Scientist: How can an antibody grip a patch where charged side chains of both signs sit beside serines, leucines and a proline? That is the problem at this site on dihydrofolate reductase from a Betaproteobacteria bacterium.

The target is: MTAASVVLVAALARNRVIGLNNDMPWHLPEDLRHFRQITSGHKVVMGRKTFEAILQALGKPLPQRENVVLTRAEGFHHPGCSVVHSLSQALQPSSSHPGPVLVIGGGEIYAQCLPLADALWLTEIDAEFTGDAWFPAFDPAQWQETSRQAHRSASNDLPYAFVEYRRKAGGAS

The starting Fv is: VH: QVQLQESGPGLVAPSQSLSITCTVSGFSLTSYGVNWVRQPPGKGLEWLGMIDSDDDKYYNSALKSRLSISKDNSKSQVFLKMNSLHTDDTARYYCARDGFSYIDYWGQGTTVTVSS VL: DIVLTQSPASLSASVGETVTITCRASGNIEIELAWYQQKQGKSPQLLVYYASLLADGVPSRFSGSGSGTQYSLKINSLQPDDFGSYYCQHGQPKFTFGGGTKLEIK

Colleague: Every structure and binding effect we discuss is computed rather than measured. Numbering runs sequentially along each chain. HC and LC mark the antibody's heavy and light chains, and unprefixed residues belong to the target.

Scientist: What does HC S31E + LC I31S do?

Colleague: It is predicted to be neutral, so the start remains the working design. HC Ser31 only grazes the target, whereas glutamate rests against Ala133 and Trp134 and hydrogen-bonds to the latter's backbone. Losses elsewhere, including HC Ser28 against Trp134, may cancel that gain. Neither residue at LC 31 makes lasting contact.

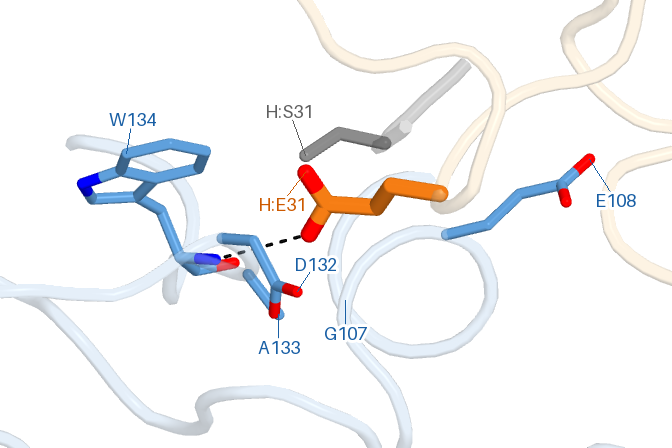
HC S31E near Ala133 and Trp134, with the old side chain gray, the new orange and target residues blue. Here and below, any dashes link polar atoms that lie close in one sampled model; a bond that most other predictions lack is treated as absent in the text.

Scientist: And HC F100L + LC Y49T?

Colleague: The modelled interface deteriorates sharply. HC Phe100 ordinarily nestles among Leu70, Arg72, His85, Leu87 and Gln112, while LC Tyr49 lies against Pro115. The mutant cannot be placed reliably. Lost aromatic surface is a plausible cause, at either position.

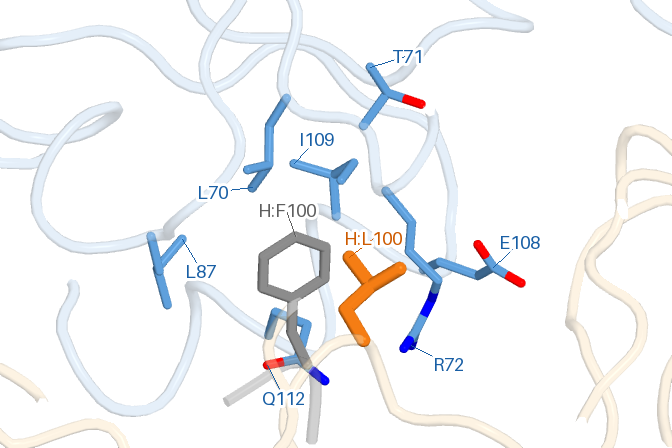
HC F100L among Leu70, Arg72, Leu87 and Gln112.

Scientist: What about HC Y32N + HC Y58K + LC E32Q?

Colleague: It underperforms badly in silico. Originally HC Tyr32 touches Ala111, HC Tyr58 covers Arg72 and Ala73, and LC Glu32 hydrogen-bonds to Ser88 and the Leu87 backbone. No dependable arrangement emerges afterwards, and the three effects cannot be separated.

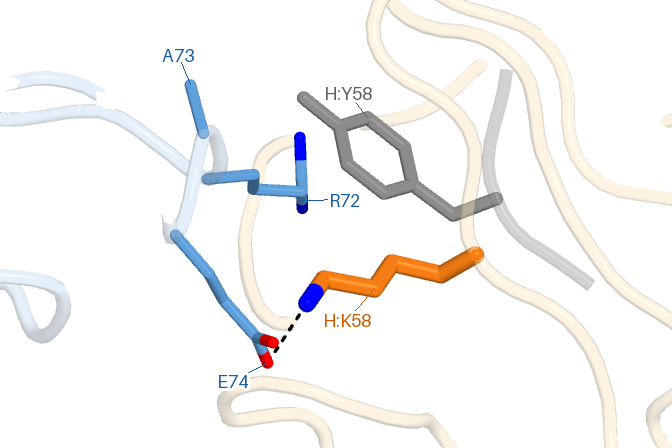
HC Y58K beside Arg72, Ala73 and Glu74.

Scientist: How does LC E32D + LC Q92S fare?

Colleague: It is predicted to improve binding and becomes the working design. The shorter LC Asp32 keeps a hydrogen bond to Ser88 but gives up glutamate's backbone bonds. LC Gln92 leans on Ser86, whereas serine bonds to the His85 backbone. Shorter polar groups may fit this stretch better, though neither mutation is isolated.

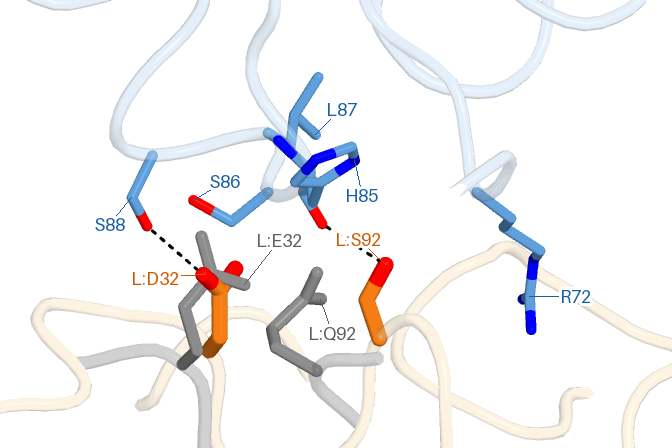
LC E32D + LC Q92S near His85, Ser86 and Ser88.

Scientist: And LC E30G?

Colleague: The modelled interface improves, and the mutation is kept. Glutamate rests on Ser88, which glycine hardly reaches. However, LC Ile31 now meets Leu116, LC Asp32 bonds to the Ser88 backbone, and LC Leu53 meets Pro115. Removing the side chain may let the light chain settle closer.

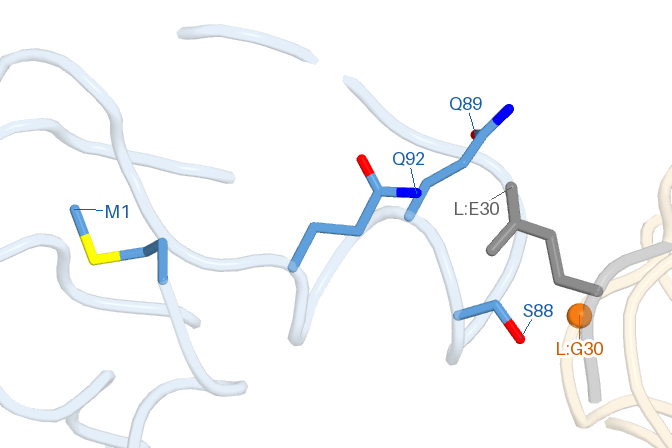
LC E30G near the target's Ser88, Gln89 and Gln92.

Scientist: What happens with HC D98K + LC Y49E?

Colleague: It is predicted to be strongly deleterious. HC Asp98 forms a salt bridge with Arg72, which lysine would probably repel, and glutamate puts charge where LC Tyr49 covers Pro115. Either could explain why the mutant has no trustworthy placement.

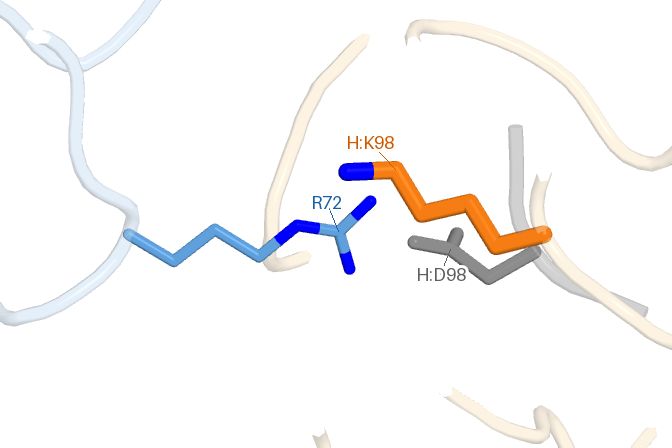
HC D98K beside Arg72, with the mutant laid onto the earlier design's pose.

Scientist: And LC D32N?

Colleague: That is predicted to impair binding severely. Aspartate hydrogen-bonds to both the side chain and backbone of Ser88, while asparagine merely brushes Ser86 through Ser88. Their sizes are similar, so the charged carboxylate, with two accepting oxygens, seems to matter.

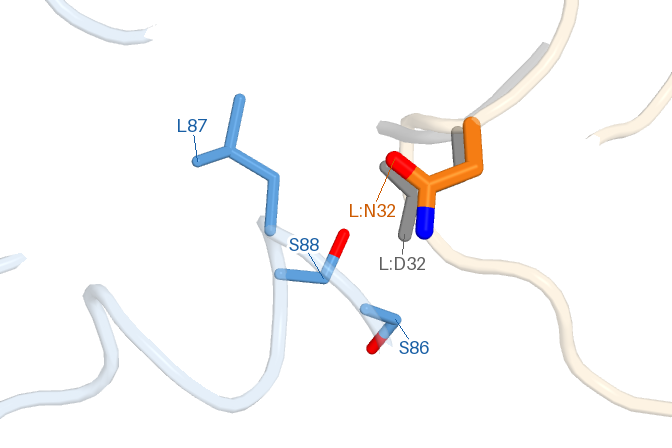
LC D32N alongside Ser86, Leu87 and Ser88.

Scientist: What of LC D32G + LC L53E?

Colleague: It greatly underperforms in silico, with no reliable bound structure. Glycine removes the group that bonds to Ser88, and glutamate replaces a nonpolar partner for Pro115. Both may contribute.

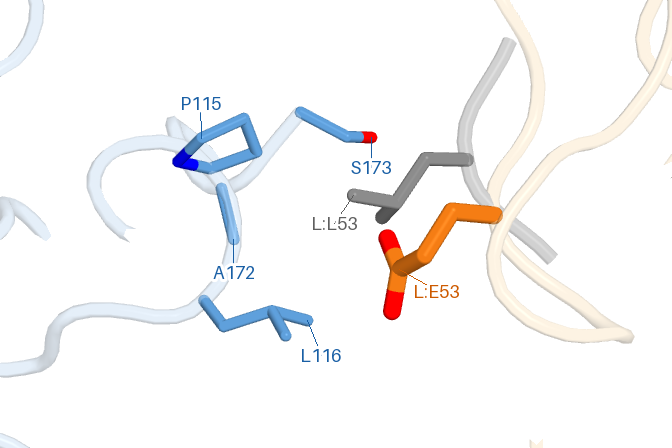
LC L53E near Pro115, Leu116 and Ser173.

Scientist: Does HC G99A change anything?

Colleague: It is predicted to be neutral and is not kept. Alanine, like glycine, only skims Gln112, so a methyl group apparently adds little.

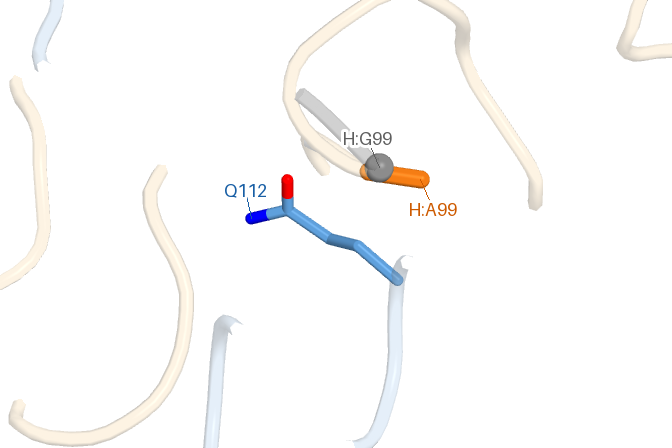
HC G99A beside Gln112.

Scientist: And LC L54N?

Colleague: The modelled interface is essentially unchanged, and leucine stays. Neither side chain holds a contact with the target, which probably explains the indifference.

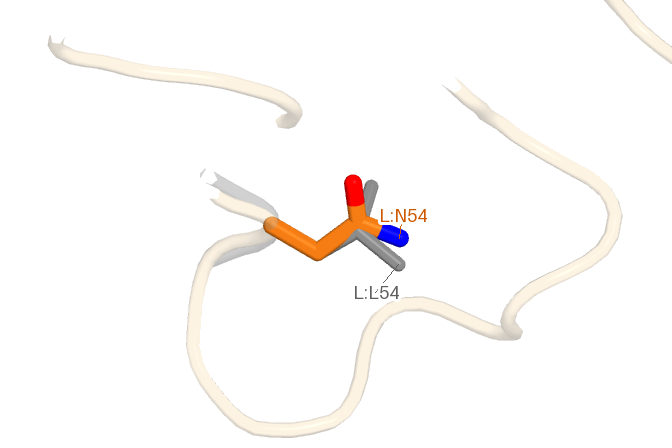
LC L54N, with no target residue close enough to draw.

Scientist: How about HC G99L + LC P93A + LC K94S?

Colleague: It outperforms the working design in silico, and all three carry forward. HC Leu99 reaches Ala111 and Gln112, and the HC Gly33 backbone gains a bond to Glu108. LC Ala93 loosens proline's contact with Arg72, LC Ser94 loses lysine's faint touch on Glu74, and hydrogen bonds to Ala73 and His85 disappear elsewhere. Leucine filling spare room is plausible, but the credit belongs to the set.

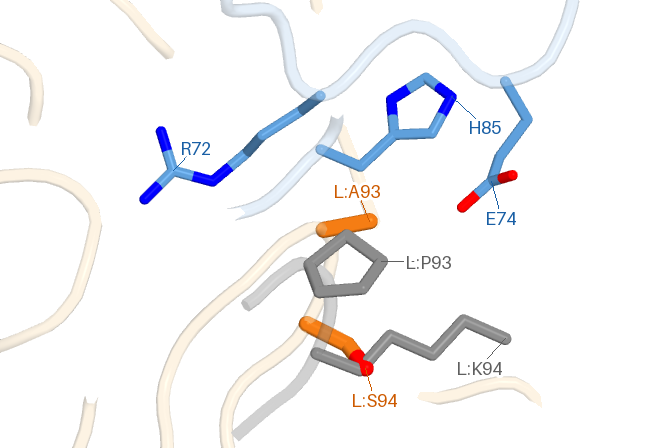
LC P93A + LC K94S near Arg72, Glu74 and His85.

Scientist: What does HC D52E + LC L53K do?

Colleague: It is predicted to impair binding. HC Asp52 has no stable contact, and the longer glutamate gains a salt bridge to Arg72. But LC Lys53 only grazes Pro115, where leucine sits snugly, and the HC Gly33 bond to Glu108 goes.

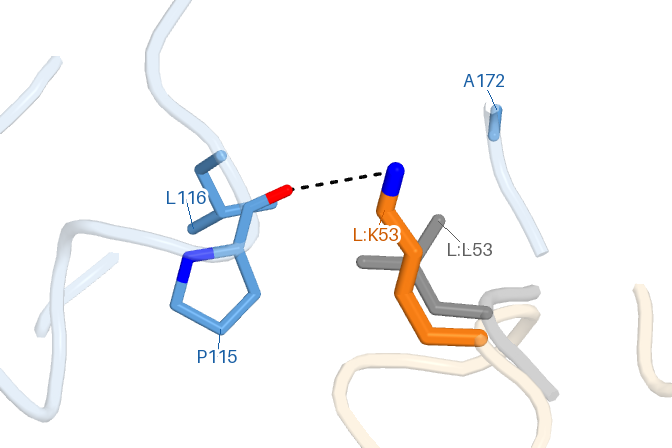
LC L53K near Pro115, Leu116 and Ala172.

Scientist: And HC D52E + HC I103F + LC L53K?

Colleague: This underperforms in silico too. The Arg72 salt bridge appears again, lysine again makes scant contact, and neither residue at HC 103 engages the target. LC Ile31 also loses Leu116, and LC Asp32 its bond to the Ser88 backbone.

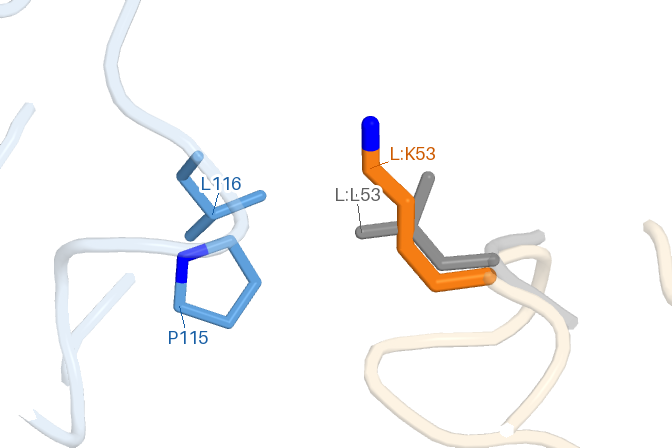
LC L53K beside Pro115 and Leu116.

Scientist: What about LC L53K alone?

Colleague: It is predicted to be highly deleterious. Lysine keeps leucine's contact with Pro115 and adds Leu116, so packing does not explain the result. Charge beside this nonpolar patch may be costly. Since both combinations suffer less, HC D52E may partly compensate.

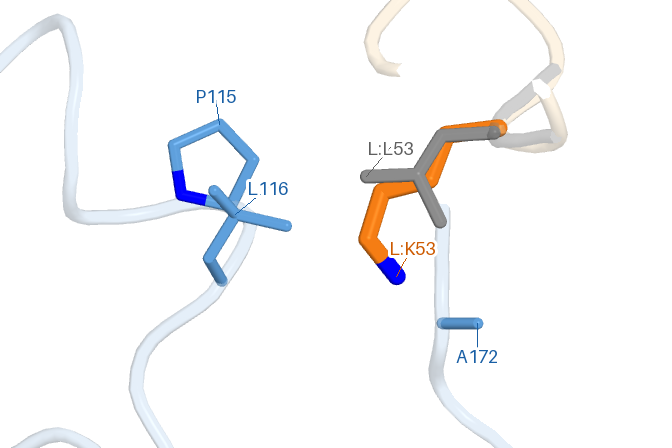
LC L53K with Pro115, Leu116 and Ala172.

Scientist: Which design comes out best?

Colleague: The one carrying HC G99L + LC E30G + LC E32D + LC Q92S + LC P93A + LC K94S. It far outperforms the start in silico, with a confidently modelled interface.

Its sequence is: VH: QVQLQESGPGLVAPSQSLSITCTVSGFSLTSYGVNWVRQPPGKGLEWLGMIDSDDDKYYNSALKSRLSISKDNSKSQVFLKMNSLHTDDTARYYCARDLFSYIDYWGQGTTVTVSS VL: DIVLTQSPASLSASVGETVTITCRASGNIGIDLAWYQQKQGKSPQLLVYYASLLADGVPSRFSGSGSGTQYSLKINSLQPDDFGSYYCQHGSASFTFGGGTKLEIK

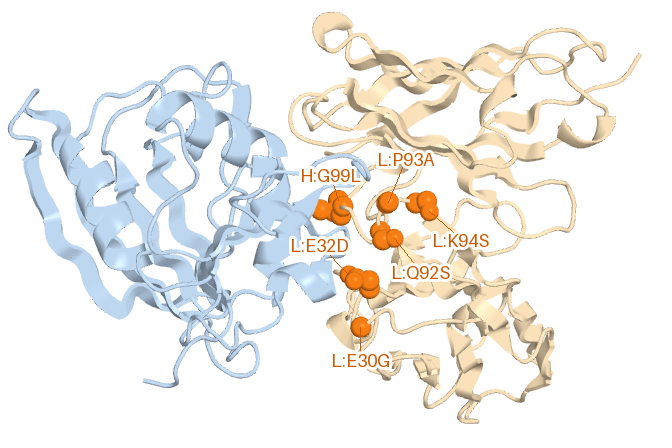
The final complex, with the target pale blue, the binder pale orange and mutated side chains as orange spheres.

Scientist: So what does this target want?

Colleague: The predictions favor acids facing its basic residues: HC Asp54 and HC Asp56 at the Arg48 and Lys49 pair, and HC Asp98 at Arg72. They favor aromatic packing from HC Phe100 and HC Tyr58 around Arg72, HC Tyr32 and HC Leu99 against Ala111, and LC Tyr49, LC Tyr50 and LC Leu53 over the Pro115 and Leu116 patch. Much of that rests on contacts or combined mutations.

Single mutations give the clearest preferences: glycine over glutamate at LC 30, a carboxylate at LC 32 for Ser88, and leucine over lysine at LC 53. The predictions argue against neutralizing that carboxylate, stripping out interface aromatics, or placing charge against Pro115 and Leu116.